Side chain swaps in a minibinder against an AAA+ ATPase domain-containing protein

Our target was an AAA+ ATPase domain-containing protein from Bacillota.

The target sequence we used: MNTKRTVFLISGPPGAGKSTLADKICKSMDGLCVHIEGDLLYNLVKKGWVHPCDDLDNFFLNVLWDNIVALVENFTNNNMNVVTDYVFSIEQIFSVIDRIKNLDINIKIIVIKSDINILINRDKERSGVAYVGEDRIRQIVKDFNSNKFPERLILENNDADLGDLVNIVLNEGRFTVN

The minibinder we started from: MTRREEFEAVVEEVLEKYAGRASPERIAALRRIFYRIADKYLELGFELEEFRDSIEAIARKKAK

Structure prediction before any mutation:
């Protein structure tokens, strides 16, 4: 009897550590696990690429979601766990859940939240083009927080050890949504 | 009143604040989005107060 696979949807503002947490979760799972970085998947378009902010008809965003769902279906049908990260809004997360909820899987949703000062301090340690600036960080966090996610799904990532965060995600039931 | 009806009442209450400020087409589009969110909150067992906070935030951004 096959063990039921788990699909993780990880959201959070840029700089909150989504991809790093996703990778660690994936490496900690029992069995095969695939890490899908939403940004890398979005950027597979090499000709005609449109910045997400300029994707006014949501054409490329919808293609991204179609691809995520297709990959989740394929990997879970092949007995693999999946961890995906993207800057998901609440509407986007619910749309993806709708499309995968009929698969025989566990679904977990995690929304990473970091104190604004932590994000600003991480940014100050960046160099060159990676540096964003305090005012821009504040705007990005304000925009993300306008999503008003349910508190049950919030994972604080301030000073916690990455391994402790993984244990919280794997062992606390509050992130399971099915 | 059913739980679903409570969520639907909140949707209409929030949209009423914008009935004379946003176009009928904009209001109709927001209604569709908010009912979709309501369906998920009901399915996943999230709280009515958190739902109200979420759609009020969306309306302030998108009903202009």
């Amino acid at each position: 009897m096959n063990t039921k696979r788990t699909v993780f949807l990880i959201s959070g503002p840029p700089g909150a550590g989504k991809s790093t947490l996703a990778d660690k979760i994936c490496k900690s799972m029992d069995g095969l696990c695939v890490h899908i970085e939403g940004d890398l998947l979005y950027n597979l378009v090499k000709k005609g690429w449109v910045h997400p902010c300029d994707d006014l008809d949501n054409f490329f965003l919808n293609v991204l979601w179609d691809n995520i769902v297709a990959l989740v279906e394929n990997f879970t049908n092949n007995n693999m766990n999946v961890v995906t990260d993207y800057v998901f809004s609440i509407e986007q997360i619910f749309s993806v859940i709708d499309r995968i909820k009929n698969l025989d899987i566990n679904i977990k949703i995690i929304v990473i939240k970091s104190d604004i000062n932590i994000l600003i301090n991480r940014d100050k340690e960046r160099s060159g083009v990676a540096y964003v600036g305090e005012d821009r960080i504040r705007q990005i966090v304000k925009d993300f927080n306008s999503n008003k996610f349910p508190e049950r799904l919030i994972l604080e990532n301030n000073d916690a050890d990455l391994g402790d965060l993984v244990n919280i995600v794997l062992n606390e039931g509050r992130f399971t949504v099915n | 009143m059913t739980r679903r009806e409570e969520f639907e009442a909140v949707v209409e209450e929030v949209l009423e604040k914008y009935a004379g400020r946003a176009s009928p087409e904009r209001i109709a589009a927001l209604r569709r989005i908010f009912y979709r969110i309501a369906d998920k909150y009901l399915e996943l067992g999230f709280e009515l107060e958190e739902f109200r906070d979420s759609i009020e935030a969306i309306a302030r951004k998108k009903a202009k």

Every structure and every change in binding I describe was predicted, not measured.

The first trial was K40Y+F46L+S54R. The binder's K40, on helix 2, lay against target F94 and formed a salt bridge with target D98. Its loop residue F46 touched target F94, P150, R152 and L153, and its S54, on helix 3, met target K148. In predicted binding, the variant fell far short of the starting design. It had no reliable pose. Losing the salt bridge may have hurt, but we could not separate the swaps.

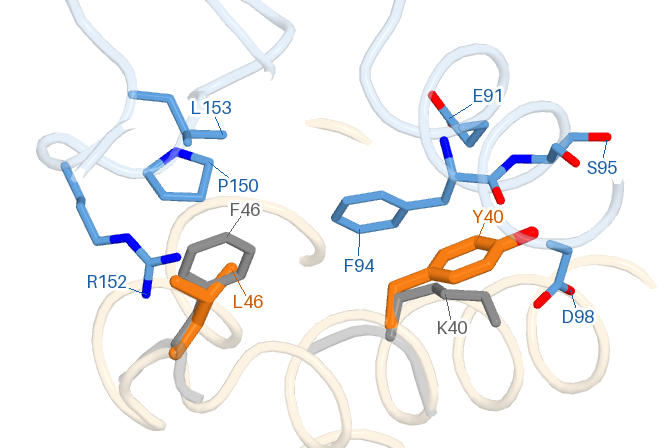
K40Y+F46L laid onto the earlier pose near target F94, D98 and P150, with old side chains gray, new ones orange and target residues blue. Here and below, any dashes link polar atoms that lie close in one sampled model; the text counts only contacts that most of the models share.

Next came I58R, at a helix 3 isoleucine that only grazed target E91. The predicted effect on binding was negative. You might have expected arginine to pair with that glutamate, but no trustworthy pose emerged, so the contacts offered no explanation.

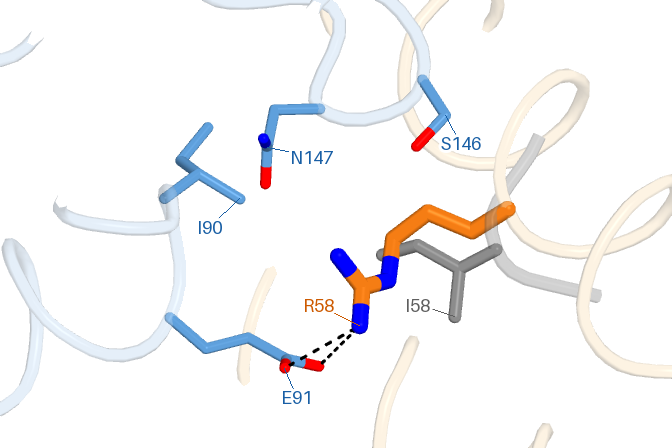
I58R beside target I90, E91, S146 and N147.

The third trial was L44R+E50D. The binder's L44, on helix 2, touched target V177 and made a backbone hydrogen bond to target R152. Its E50, on helix 3, rested on target P150 and hydrogen bonded to the backbone of target E151. This variant was predicted to bind far less strongly than the starting design, and its placement was uncertain. A charge beside valine may have been costly, as may a shorter acid reaching for the backbone.

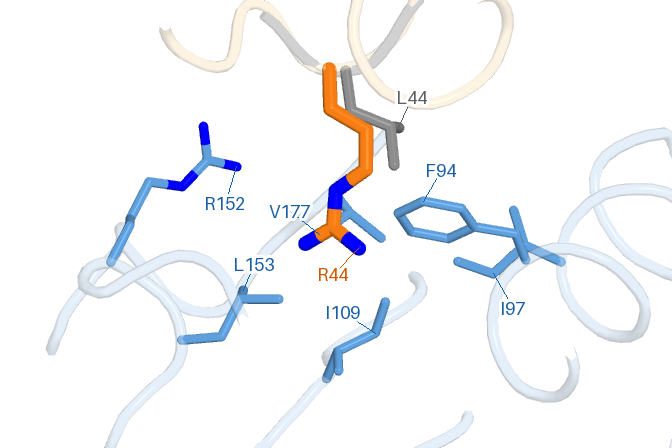
L44R laid onto the earlier pose, near target F94, I97, R152 and V177.

Then L44F changed that same leucine beside target V177, this time alone. The swap greatly enhanced predicted affinity, and the variant became the best design so far. The phenylalanine kept the backbone bond to target R152 and the contact with V177, and also reached target F94 and I97. The larger ring probably covered a hydrophobic patch that leucine had only partly filled.

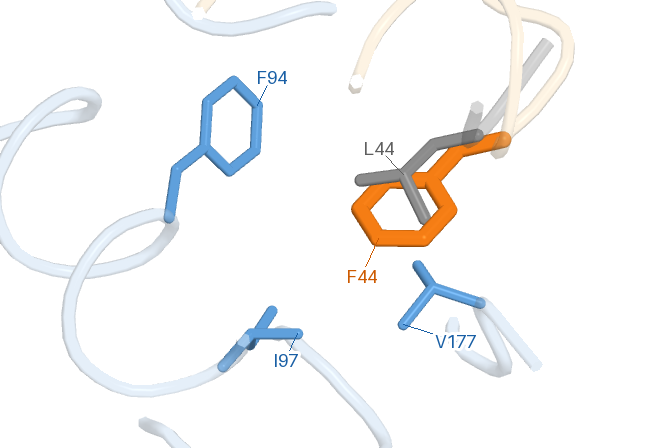
L44F with target F94, I97 and V177.

F44H put histidine in place of the ring lying on those three target residues. When we made this swap, modelled binding went down sharply, and no dependable pose remained. Histidine is aromatic too, but smaller and more polar, which suggested that the patch needed a nonpolar surface as well as a ring shape.

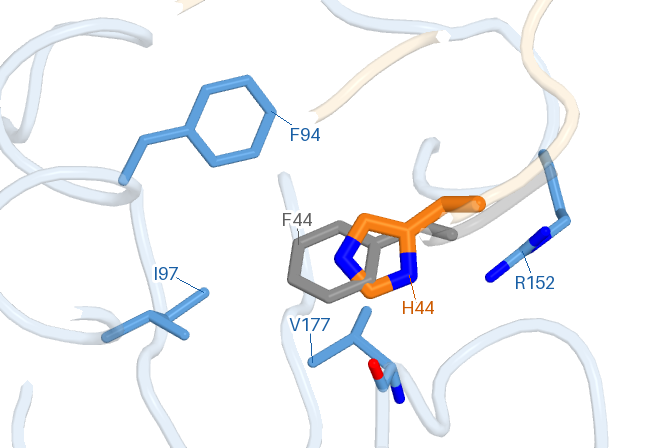
F44H with target F94, I97, R152 and V177.

With F44 still in place, the next trial was S54R alone, at the serine touching target K148. The outcome was a predicted loss of binding. The arginine formed a salt bridge with target E91, hydrogen bonded to the backbone of target S146, and lay against target N147 and K148. But the binder's I33, I37 and Y41 lost their respective contacts with target E91, F94 and I90. The new polar links seemed to come at the expense of helix 2 packing.

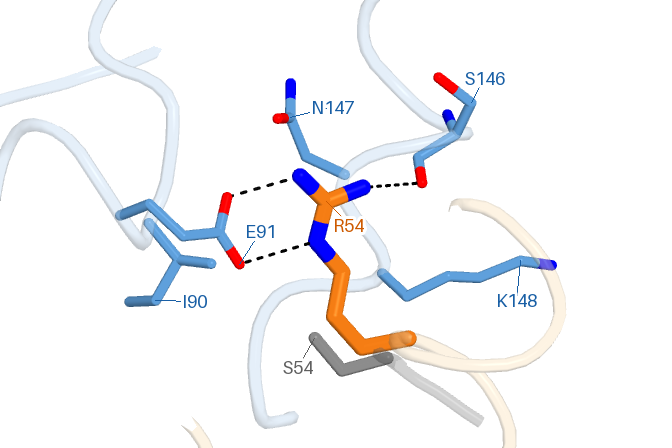
S54R among target I90, E91, S146, N147 and K148.

I33A+E50W+S54W changed the helix 2 isoleucine against target E91, the glutamate at target P150 and E151, and the serine at target K148. The variant's computed binding badly underperformed the best design so far, and it could not be placed with confidence. Two tryptophans may have crowded the target loop, though the lost glutamate or the trimmed isoleucine could also have mattered.

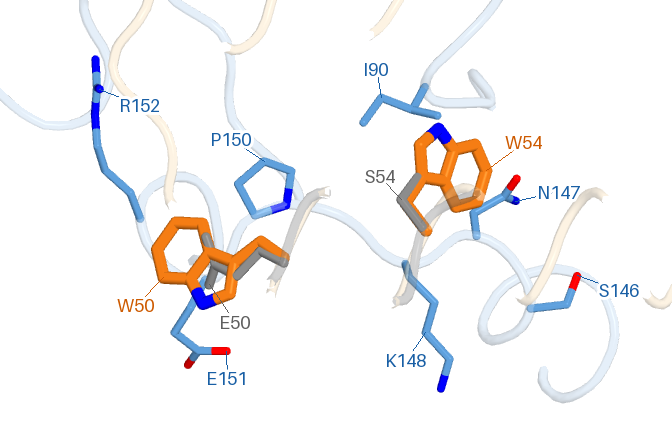
E50W+S54W laid onto the earlier pose, near target K148, P150 and E151.

We moved on to F46L+D53E+S54A. In the best design so far, F46 sat on target P150, R152 and L153, while the binder's D53 brushed target K148 and its S54 leaned on it. The effect on predicted binding was negative. Binder E53 now rested against that lysine, A54 only skimmed target I90 and K148, and L46 no longer reached target L153. The thinner hydrophobic contact was a plausible cause, though not an isolated one.

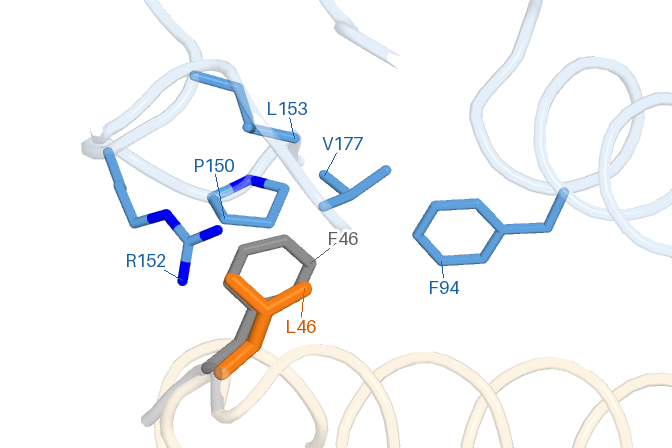
F46L with target F94, P150, R152 and L153.

E50K+D53H+K61N lay entirely on helix 3. The old glutamate bonded to the backbone of target E151, the aspartate grazed target K148, and the lysine hydrogen bonded to target S146. The variant was expected to bind much less strongly than the best design so far, and it had no settled pose. Lysine cannot accept a hydrogen bond from a backbone amide as glutamate can, which may have been part of the cost.

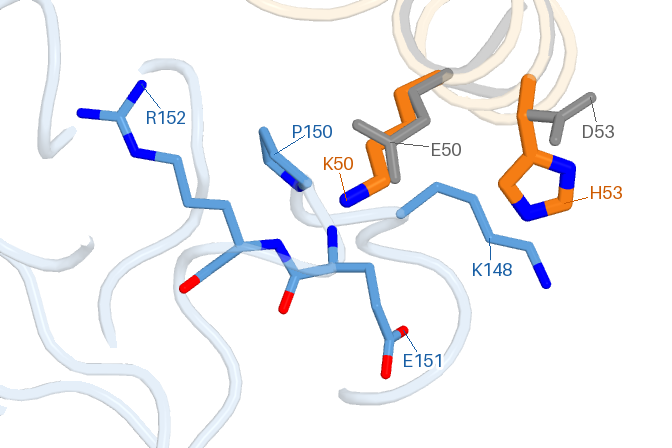
E50K+D53H laid onto the earlier pose, near target K148, P150, E151 and R152.

Then came K40R+S54A. The binder's K40 touched target F94 and paired with target D98, close to the like charge of target K101, while its S54 touched target K148. Together the swaps enhanced predicted affinity, and both were carried forward. Arginine kept the same partners as lysine, and alanine made only glancing contact with target K148. Arginine's broad, flat tip may have suited the ring and the acid, and alanine favors helices, but the contacts did not tell us which swap helped.

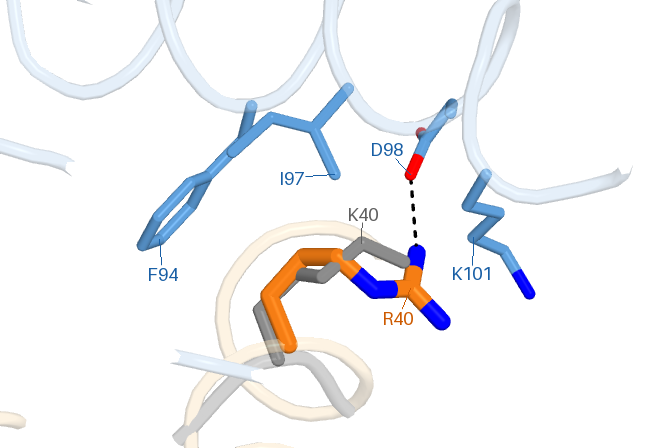
K40R with target F94, I97, D98 and K101.

On that design, F46L+E50D shrank the binder's ring on target P150, R152 and L153, and shortened its acid at target P150 and E151. When we made these swaps, predicted binding went down. Aspartate preserved both the packing and the backbone hydrogen bond, whereas leucine again missed target L153. That pointed toward the ring at position 46, without clearing the shorter acid.

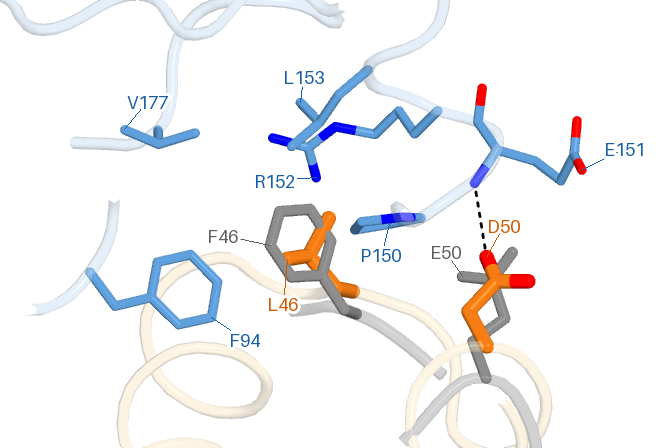
F46L+E50D with target P150, E151, R152 and L153.

F46V+E50D+D53P changed those same two binder residues around target P150, along with the aspartate that brushed target K148. The outcome was a large loss of computed binding, with no credible pose. Valine has even less reach than leucine, and proline tends to break a helix, so either could have unsettled this end of the interface.

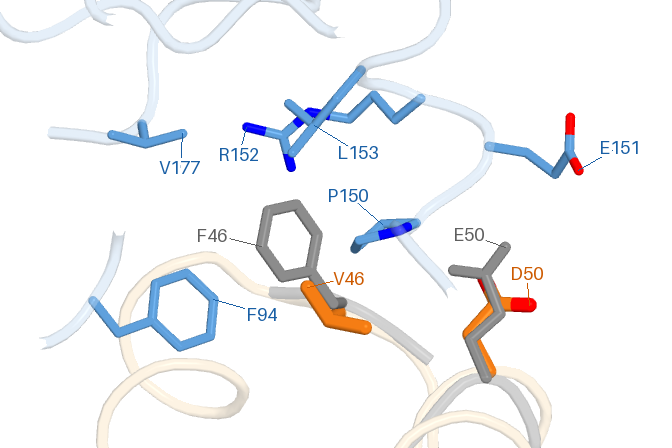
F46V+E50D laid onto the earlier pose, near target P150, E151, R152 and L153.

I33M+E43L took us back to helix 2, where the isoleucine touched target E91 and the glutamate just reached target K101. In predicted binding, the variant trailed far behind the best design so far. Its position on the target was unresolved. Perhaps the binder's E43 had eased repulsion between its R40 and target K101, but that remained a guess.

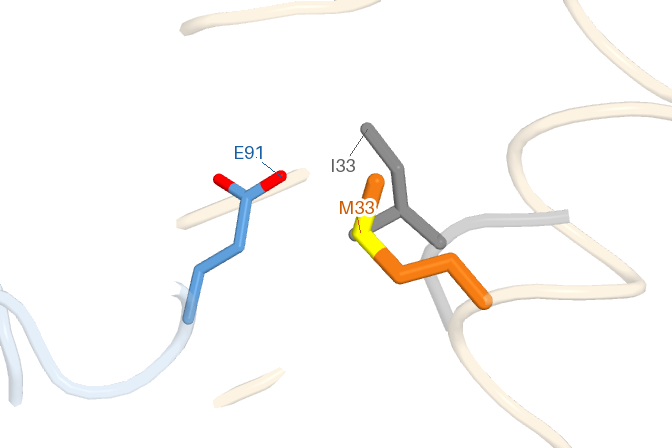
I33M beside target E91.

R40H+F44L+E50L replaced the arginine paired with target D98, the ring on target F94, I97 and V177, and the glutamate bonded to target E151. The predicted effect on binding was strongly negative, and there was no reliable pose to inspect. Returning to leucine undid a swap that had helped on its own, and the other changes probably weakened polar anchors as well.

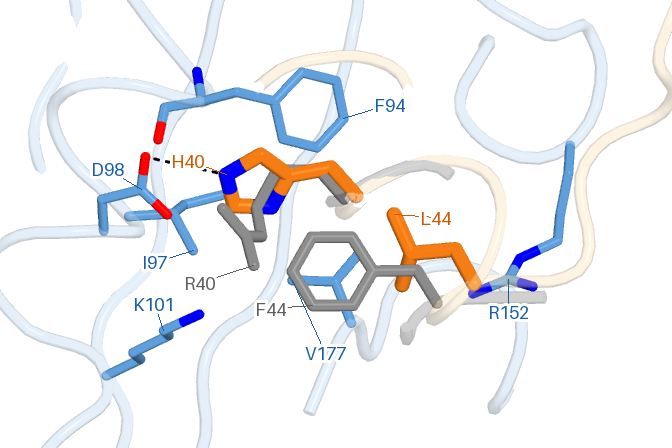
R40H+F44L with target F94, I97, D98, K101 and V177.

Next was I33L+D53E+K64R. The binder's I33 lay against target E91, its D53 grazed target K148, and its terminal K64 had no lasting target contact. The variant was predicted to bind more strongly than the best design so far, and all three swaps were kept. Leucine only brushed target E91, glutamate only brushed target K148, and arginine found no steady partner. The contacts did not explain the gain, although leucine and glutamate generally suit helices better than the residues they replaced.

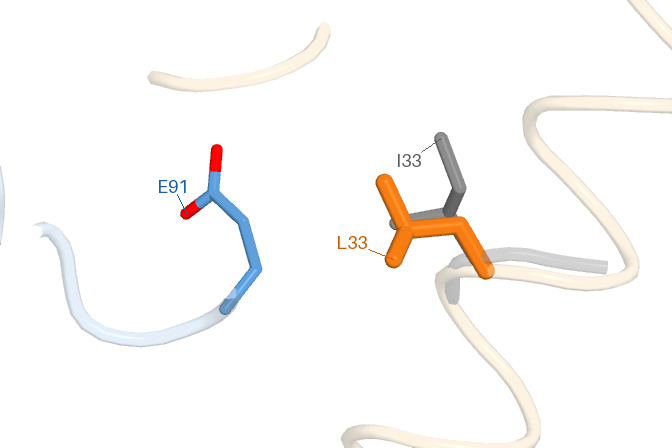
I33L beside target E91.

L33Y then put tyrosine where that leucine skimmed target E91. The swap greatly reduced predicted affinity. Yet tyrosine lay against the glutamate and hydrogen bonded to it, binder Y41 gained contact with target I90, and binder F46 with target F94. Meanwhile, binder K61 lost a hydrogen bond to target N147. The binder may have shifted, but these contacts did not account for so large a drop.

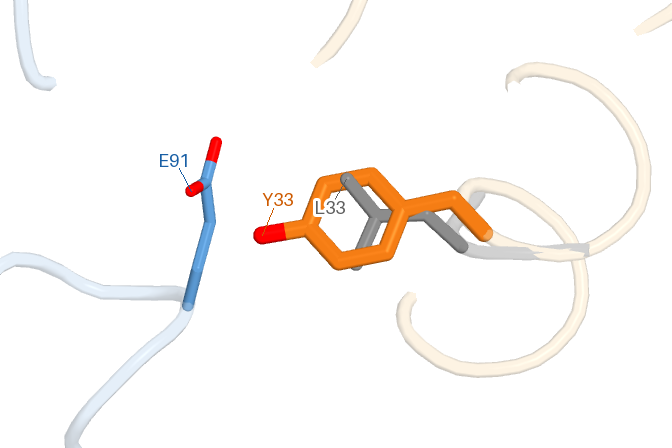
L33Y beside target E91.

The best design overall therefore carried I33L+K40R+L44F+D53E+S54A+K64R. It had a confidently modelled interface and was predicted to bind far better than the start.

Its sequence: MTRREEFEAVVEEVLEKYAGRASPERIAALRRLFYRIADRYLEFGFELEEFREAIEAIARKKAR

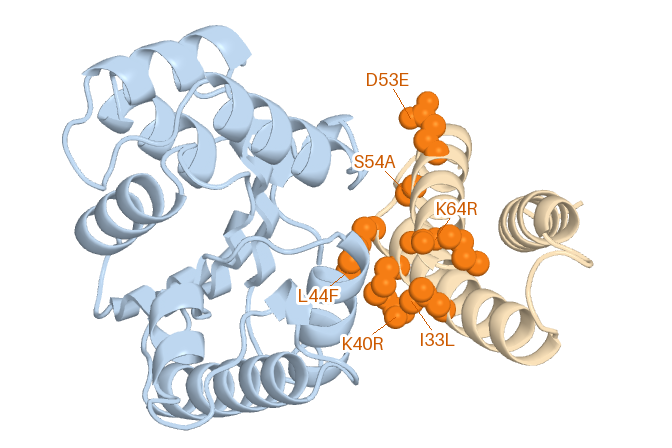
The whole final complex, with the target pale blue, the binder pale orange and the side chains that differ from the start as orange spheres.

So what did this target want from a binder? Most clearly, the predictions favored a large nonpolar ring at binder position 44, covering target F94, I97 and V177. The binder's I37 and Y41 also met target F94, and its F46 covered target P150, R152 and L153. Around that core, they favored a positive side chain at 40 for target D98, and glutamate at 50 for the backbone of target E151. Further along helix 3, the binder's I58 touched target E91, its K62 formed a salt bridge with that acid, and its K61 hydrogen bonded to target N147. At the edges, helix-friendly leucine, glutamate and alanine at 33, 53 and 54 did well, though only in combination with other swaps.

The predictions went against histidine at 44, tyrosine at 33 and arginine at 54 or 58, and against every combination that shrank the binder's F46 or replaced its E50. They favored filling the hydrophobic patch and keeping the existing polar anchors over adding new hydrogen bonds at the rim.